Engineer: Which surface of the target does this binder cover?

Analyst: A mostly helical face with exposed hydrophobic side chains, bordered by charged residues and a short strand. The target is a predicted transcriptional regulator from Methanopyri with a helix-turn-helix DNA-binding domain. Every structure and outcome here comes from a prediction model, and no binding has been measured.

Engineer: The target sequence is: MNHPRGVISLPRSLVLKRIVGDIAASEHPGKVMRKWRKVFHASQVEVARRMGVSPSVISEYETGKTKAPRVDTVRKFVEALIEIDEERGGNIVSALENVLFSEELLVTLIGIGEFPYPRKLEEVYEAIEAEPVVHHGNVDVFGYTVIDSVKTILEVPARSLIRVYGECPNRVLVFTRIDRGRSPMVAIKAAGVKPSAVVLHGIDKSEVDDIGIKIAEVEGINLATTTESISRISKRLKELTEVQPGDRG

The starting binder, a 69-residue minibinder, is: SISGLAEILSKLVDVIINYDVSWEEVSDLAYDYFDEVIEEDPGDSDRLEFLFYKGLAFVREFYYAVKGN

Computed backbone of the complex, before any changes:
Amino acid sequence: MNHPRGVISLPRSLVLKRIVGDIAASEHPGKVMRKWRKVFHASQVEVARRMGVSPSVISEYETGKTKAPRVDTVRKFVEALIEIDEERGGNIVSALENVLFSEELLVTLIGIGEFPYPRKLEEVYEAIEAEPVVHHGNVDVFGYTVIDSVKTILEVPARSLIRVYGECPNRVLVFTRIDRGRSPMVAIKAAGVKPSAVVLHGIDKSEVDDIGIKIAEVEGINLATTTESISRISKRLKELTEVQPGDRG
Amino acid sequence: SISGLAEILSKLVDVIINYDVSWEEVSDLAYDYFDEVIEEDPGDSDRLEFLFYKGLAFVREFYYAVKGN
């Protein structure tokens, strides 16, 4: 059960962490506090009111007159900035959150590539030893994306991740280290994106969740599984992006 | 590398919060940094380029939210 907080929600934890981290990591935390307050276009009076202190207390932190601010003080200061922005529409918090979310996505992408010419889906399946679970056709695919699902599950909402990686409907999406396959398929449906195919790594076709299968059937998404190692999958997909001497005509 | 690209995005946020810069200046700096990252890892360019363009678009949104365009 989520504990009610005035204005801070779980999605904003990235923003809180970044700003608190900037302040805590600086040899001049007060200067960093002032810079972030100005970024939020917040007055010392507005921040002080939210923290239940006088504006002079804020000024003393920002000028360094009060050295070594306590962690709870820093947190309350940053929460005040976030609350002020939320009352004004939340544009700064939302924009920064999107940047920070993209940084988290950097560590989830294992591989991505474009094929030099359209490949048949079955050719891609053969390359990575994928077994079909739901088949809608041997369609042309133009590229692939390999996603670290373990990192995604722990740190990034799957729906947000699919919005970034599922924009290209003519692609094969490979989700690694999947237990049952429900979560990625639910995320795809919720995001409203339709990749040509989804390959679930680390699971046998008999273990795929019934809801995940149903989503693939209803949404017209080809679904397959593979138990090949991530390193071999990545290598074989990368090989498909390379033009060979005497390439087939 | 991926860590190099994450560092670029963090540096661009720092530039925006610390300096009076135009978007064109931020963008030019982003491409200069990205060129360095690609030179260090040319075999991974497709992944890095995809992520770079996605990240840069979000940095642009942040820029205009902060600068009050």
């Amino acid at each position: 059960m989520n504990h009610p907080r005035g204005v801070i929600s779980l999605p904003r934890s990235l923003v809180l962490k970044r700003i608190v981290g900037d302040i805590a990591a600086s040899e001049h935390p007060g200067k960093v506090m002032r810079k972030w307050r100005k970024v939020f276009h917040a007055s010392q009076v507005e921040v002080a009111r939210r923290m239940g202190v006088s504006p002079s207390v804020i000024s003393e932190y920002e000028t360094g007159k009060t050295k070594a601010p306590r962690v709870d003080t820093v947190r309350k200061f940053v929460e005040a900035l976030i609350e002020i922005d939320e009352e004004r529409g939340g544009n700064i918090v939302s924009a920064l959150e999107n940047v920070l979310f993209s940084e988290e996505l950097l560590v989830t992408l294992i591989g991505i590539g474009e094929f030099p010419y359209p490949r048949k889906l079955e050719e891609v399946y053969e390359a990575i030893e994928a077994e079909p679970v739901v088949h809608h056709g041997n369609v042309d695919v133009f590229g692939y994306t390999v996603i670290d699902s373990v990192k995604t599950i722990l740190e990034v909402p799957a729906r947000s991740l699919i919005r970034v990686y599922g924009e290209c409907p003519n692609r094969v999406l490979v989700f690694t280290r999947i237990d049952r396959g429900r979560s990625p398929m639910v995320a795809i449906k919720a995001a409203g994106v339709k990749p040509s195919a989804v390959v679930l790594h680390g699971i046998d076709k008999s273990e795929v969740d019934d809801i995940g299968i149903k989503i693939a059937e209803v949404e017209g998404i080809n679904l397959a599984t593979t138990t090949e190692s991530i390193s071999r999958i990545s290598k074989r997909l990368k090989e498909l992006t390379e033009v060979q001497p005497g390439d087939r005509g | 590398s991926i860590s190099g690209l994450a560092e670029i995005l963090s540096k661009l946020v720092d530039v925006i919060i610390n300096y009076d810069v135009s978007w064109e200046e931020v963008s030019d700096l982003a491409y200069d940094y990205f060129d360095e990252v690609i030179e260090e890892d040319p075999g991974d360019s497709d992944r890095l380029e995809f992520l770079f363009y996605k990240g840069l678009a979000f940095v642009r949104e942040f820029y205009y939210a902060v600068k009050g365009n």

Each design is compared with the reference, the best so far. Does F62V, in binder helix 3, bind more tightly than the start?

Analyst: No, it is predicted to bind far less tightly. The binder's F62 rests on the target's A95 and L96, and with valine the model finds no convincing complex. A short, branched side chain probably cannot fill the ring's space.

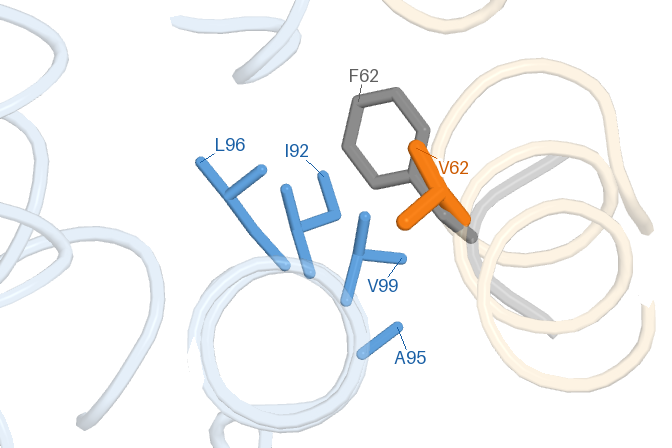
F62V overlaid on the reference pose near target A95 and L96, with the old side chain gray, the new one orange and target residues blue. Each close-up shows one of several predicted models, with close polar atoms joined by dashes; the discussion ignores those that don't recur across predictions.

Engineer: Would R47E, also in helix 3, be a gain or a loss?

Analyst: A predicted gain, so it becomes the reference. Arginine lies against the target's L109 and I112 and hydrogen-bonds to the L109 backbone. Glutamate lies against G111 and I112 and bonds to the I112 backbone instead. A carboxylate can accept a hydrogen bond from a backbone NH, which may suit this strand edge. The binder's I2 also picks up target L109, and its L9 picks up L106.

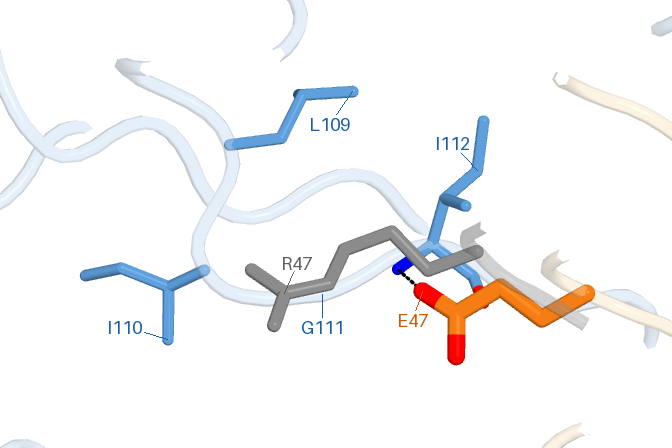
R47E beside target L109, I110, G111 and I112.

Engineer: Do L5M, A6R and F50W together make a weaker binder?

Analyst: Yes, weaker in the model, and all are dropped. M5 only grazes the target's L106, which leucine sits against. R6 trades alanine's contact with target E103 for L106 and V107, while W50 leaves I112 and just brushes V164. The binder's L51 gains target Y165, but the looser hydrophobic fit may outweigh that.

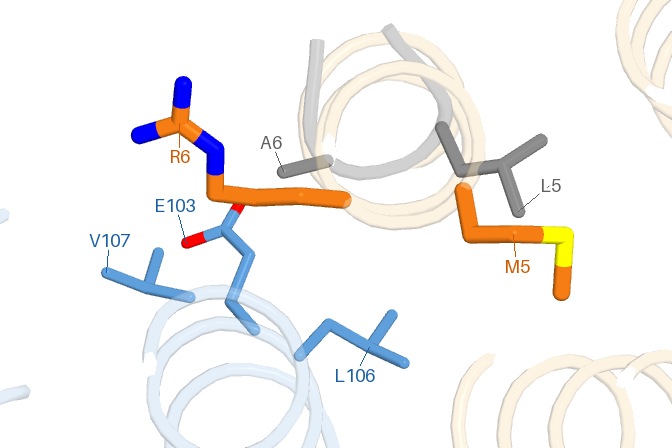
A6R and L5M near target E103, L106 and V107.

Engineer: What affinity change is expected for K54D, F58Q and F62I?

Analyst: A large decrease, with no reliable placement of the binder. In the reference, K54 skims the target's E167, and F58 covers N98, V99, S102 and R163. The edits put an acid near an acid and remove both aromatic rings. Any could hurt, though F62I resembles the earlier valine edit.

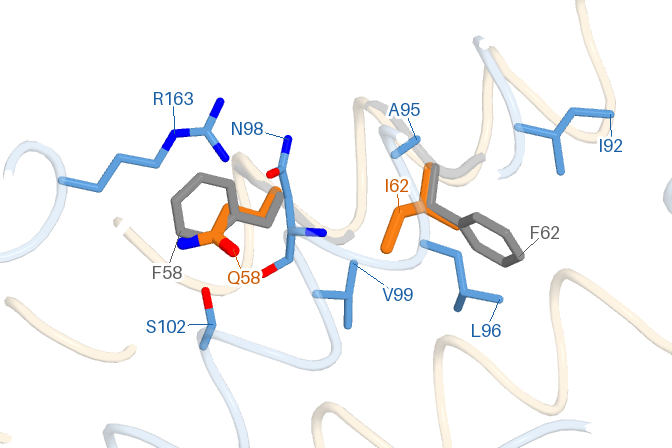
F58Q and F62I overlaid on the reference pose near target A95, L96, V99 and R163.

Engineer: Does a design with N18P, F62L and V66S bind more tightly?

Analyst: No, far less tightly by prediction, and the model cannot settle on a pose. The binder's N18 hydrogen-bonds to the target's K35, and its V66 rests on V39. Proline may disturb the end of helix 1, while serine and leucine offer less nonpolar surface than the residues they replace. Their effects cannot be separated here.

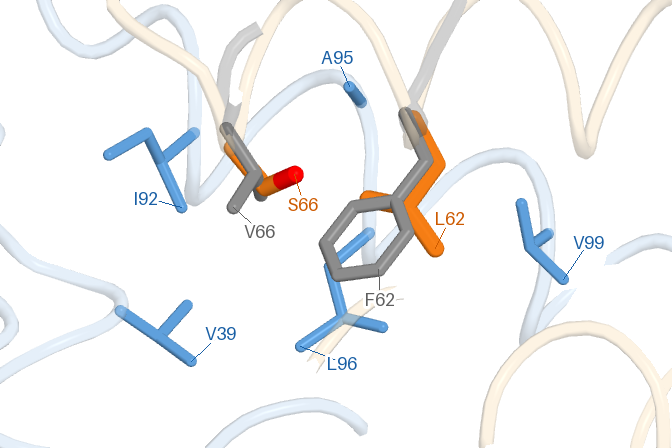
F62L and V66S overlaid on the reference pose near target V39, I92, A95 and L96.

Engineer: Are I17L and E61K a gain or a loss?

Analyst: A large predicted loss. L17 still meets the target's W36 and V39. E61 lightly touches A95, N98 and R163, whereas K61 only skims A95, perhaps repelled by the arginine. The binder's F62 gains V99, but in helix 1, L9 and S10 lose target E103 and V13 loses R18. That suggests a shifted helix, with either edit a possible cause.

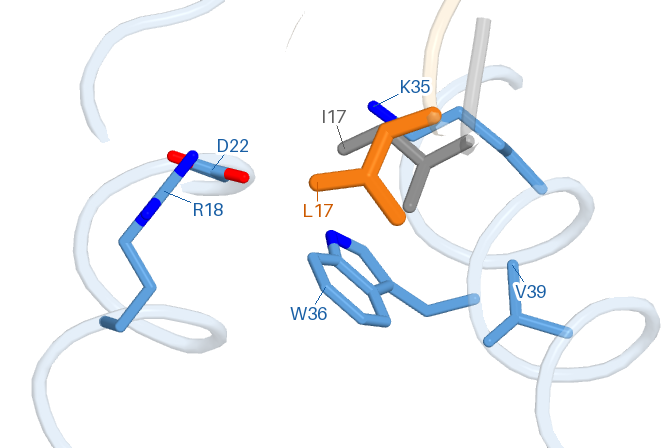
I17L among target R18, D22, K35, W36 and V39.

Engineer: Do I2Q and V66L, at opposite ends of the binder, weaken it?

Analyst: Yes, it is predicted to be much weaker. Q2 keeps the target's L106 but gives up L109. L66 keeps V39 and the backbone hydrogen bond to H41, and adds I92. These modest contact changes do not explain so large a drop.

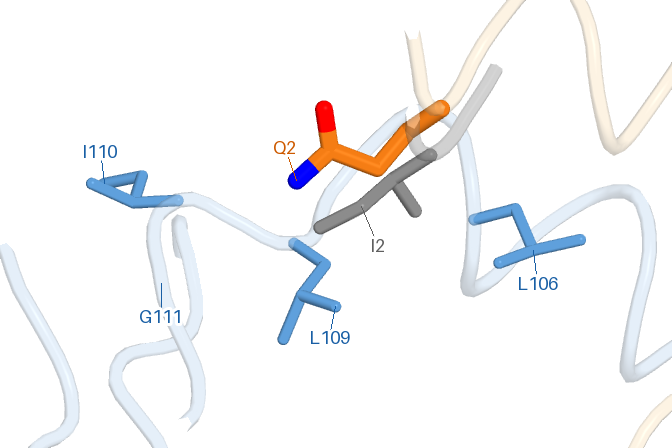
I2Q near target L106, L109, I110 and G111.

Engineer: What is the expected affinity change for I17Y alone?

Analyst: A large decrease. Isoleucine fits against the target's W36 and V39, while tyrosine yields no credible complex. The likely reason is too little room for a ring between helix 1 and those residues.

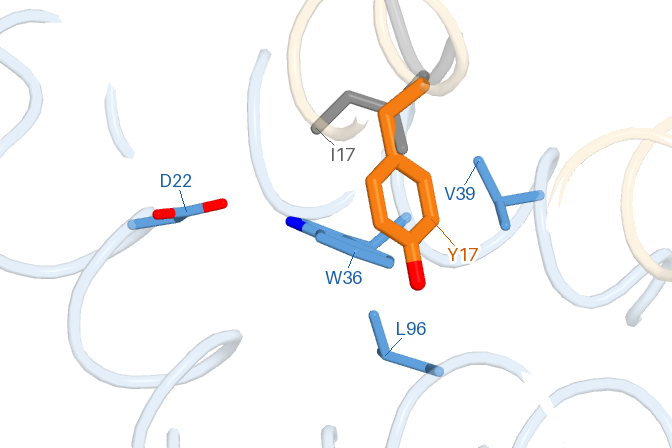
I17Y overlaid on the reference pose near target D22, W36, V39 and L96.

Engineer: Does F62L by itself bind more tightly than the reference?

Analyst: No, less tightly in the model, though the drop is smaller than with valine. Leucine holds the target's A95 and L96 and adds V99. Elsewhere, the binder's L5, A6 and V59 lose target L106, E103 and V99, respectively. Leucine seems to fill the site only partly, changing how the binder sits. The reference still carries R47E alone.

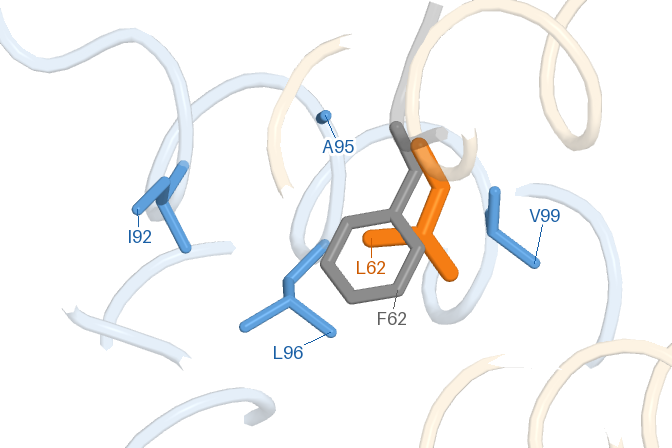
F62L against target I92, A95, L96 and V99.

Engineer: Would I17V with F58P be a gain or a loss?

Analyst: A predicted gain, and both join the reference. V17 keeps the target's W36 and V39 with less bulk. P58 keeps N98 and V99 but gives up S102 and R163. The binder's V13 now reaches target L96, although L5 loses L106 and N18 loses a hydrogen bond to K35. Smaller side chains may let the helices settle closer, even though proline usually strains a helix. Neither edit can take the credit alone.

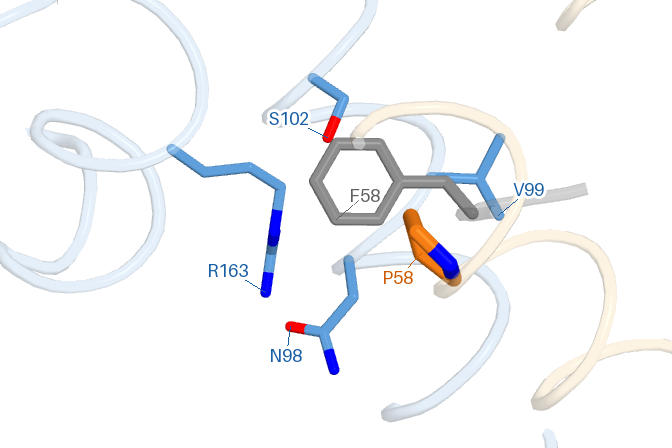
F58P beside target N98, V99, S102 and R163.

Engineer: Do N18Q and L51M make a weaker binder?

Analyst: Yes, weaker as modelled, so neither stays. Q18 preserves the backbone hydrogen bond to the target's K35. L51 touches L106, L109 and I112, and methionine lets go of L109. Branched leucine may fill this hydrophobic patch better, though the other edit could contribute.

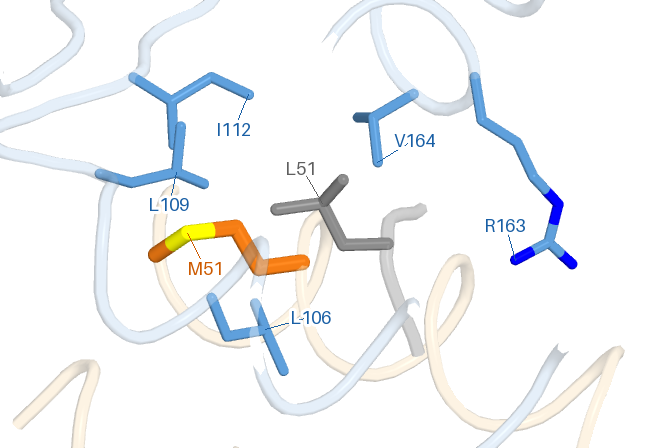
L51M among target L106, L109, I112, R163 and V164.

Engineer: What affinity change is expected for V59F?

Analyst: A large decrease, and the binder's position becomes uncertain. V59 sits against the target's V99, probably too snugly for a phenyl ring to fit without pushing the proteins apart.

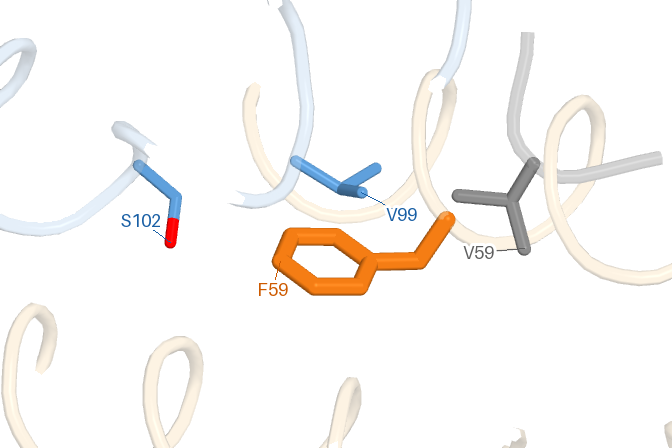
V59F overlaid on the reference pose near target V99 and S102.

Engineer: Does K54W paired with F62V bind more tightly?

Analyst: No, far less tightly by prediction, with no dependable pose. K54 lies along the target's R163, and F62 covers A95 and L96. F62V alone has the same effect in the starting binder, so this says little about tryptophan except that it offers no rescue.

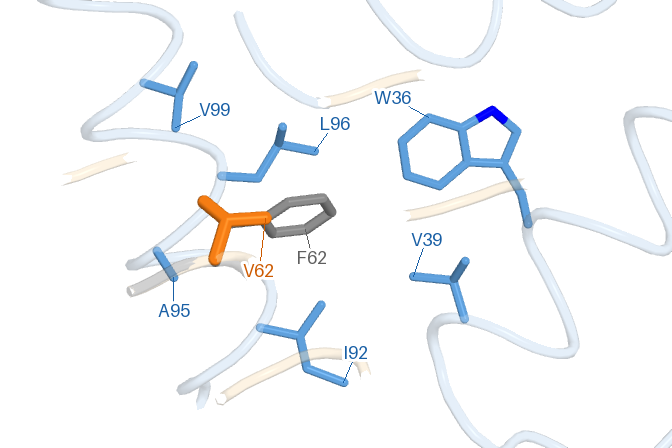
F62V overlaid on the reference pose near target W36, I92, A95 and L96.

Engineer: Are D41Q, E47R and L51H a gain or a loss?

Analyst: A large predicted loss. Binder position 41, in a loop, makes no lasting target contact either way. R47 keeps the target's I112 and adds G113, but reverses an earlier gain. H51 loses L109 and puts a polar ring against L106 and I112. The binder's D44 also loses its salt bridge to target K238, and N18 changes how it bonds to K35. Positions 47 and 51 are both plausible causes.

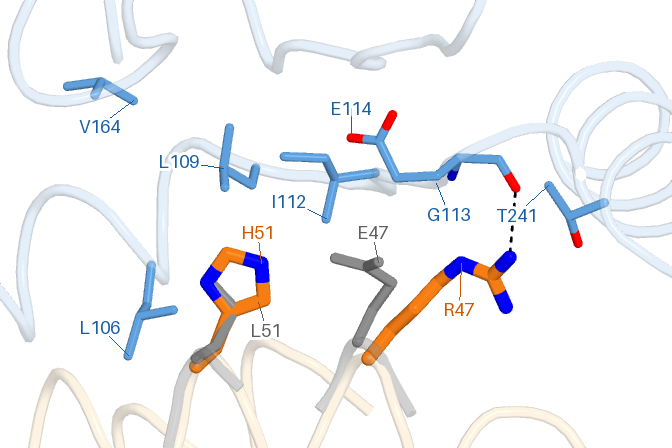
E47R and L51H near target L106, L109, I112 and G113.

Engineer: Do V17L, E47R and P58G weaken the binder?

Analyst: Yes, severely in the model, which offers no trustworthy arrangement. Leucine adds bulk against the target's W36 and V39, and arginine again replaces the acid beside I112. Glycine removes the side chain resting on N98 and V99 and may loosen helix 3. Each could play a part.

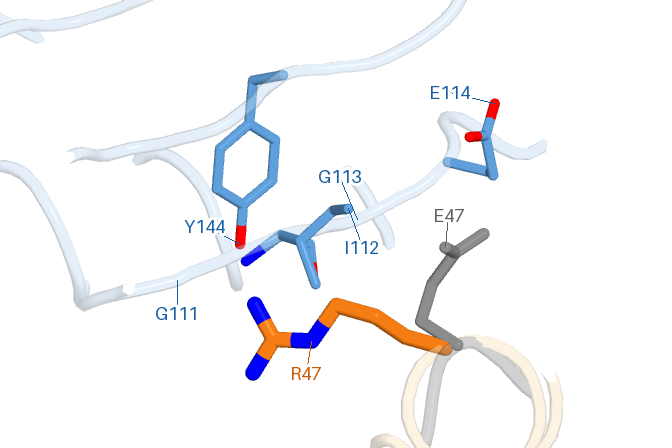
E47R overlaid on the reference pose near target G111, I112, G113 and E114.

Engineer: What is the expected affinity change for I2T, L12M and G55A?

Analyst: An increase, making this the reference. T2 keeps isoleucine's contacts with the target's L106 and L109 and adds hydrogen bonds to their backbones, as a small side chain with a hydroxyl can. Position 12 stays clear of the target. A55 lightly touches S102, L106 and R163, which glycine does not, and may steady the helix. The binder's L5 regains L106, P58 reaches R163, and K54 hydrogen-bonds to the R163 backbone. The gain belongs to the edits as a set.

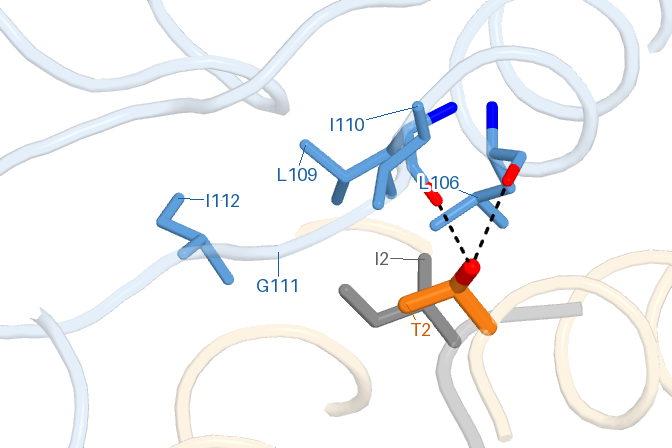
I2T beside target L106, L109, I110, G111 and I112.

Engineer: Which design is best overall?

Analyst: That one, carrying I2T, L12M, I17V, R47E, G55A and F58P. It is predicted to bind far better than the start, with a confidently modelled interface.

Its sequence is: STSGLAEILSKMVDVIVNYDVSWEEVSDLAYDYFDEVIEEDPGDSDELEFLFYKALAPVREFYYAVKGN

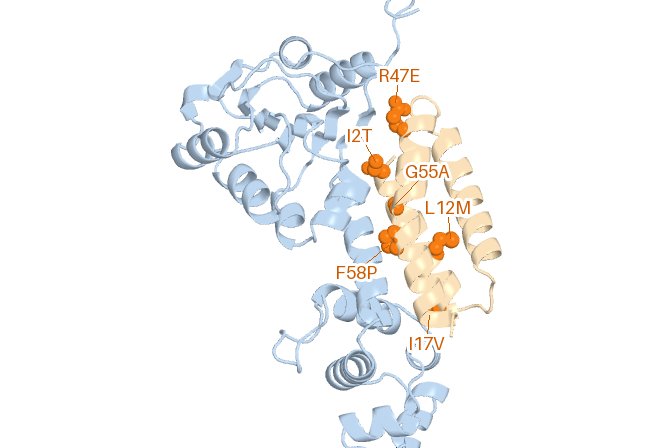
The final complex, with the target pale blue, the binder pale orange and side chains that differ from the start as orange spheres.

Engineer: So what does this target want from a binder?

Analyst: The predictions favor a close hydrophobic fit from binder helices 1 and 3. Single edits support phenylalanine at 62, over the target's A95 and L96, and compact aliphatic side chains at 17, against W36 and V39, and at 59, against V99. They also support glutamate over arginine at 47, beside the target's strand.

Grouped edits give less certain support to threonine at binder position 2, leucine at 51 near target L106, alanine at 55 and proline at 58. Around these, the binder's L5 and L9 cover L106, its D14 forms a salt bridge with target R18, and its V66 rests on V39. The predictions argue against shrinking 62, putting aromatic rings at 17 or 59, and returning arginine to 47.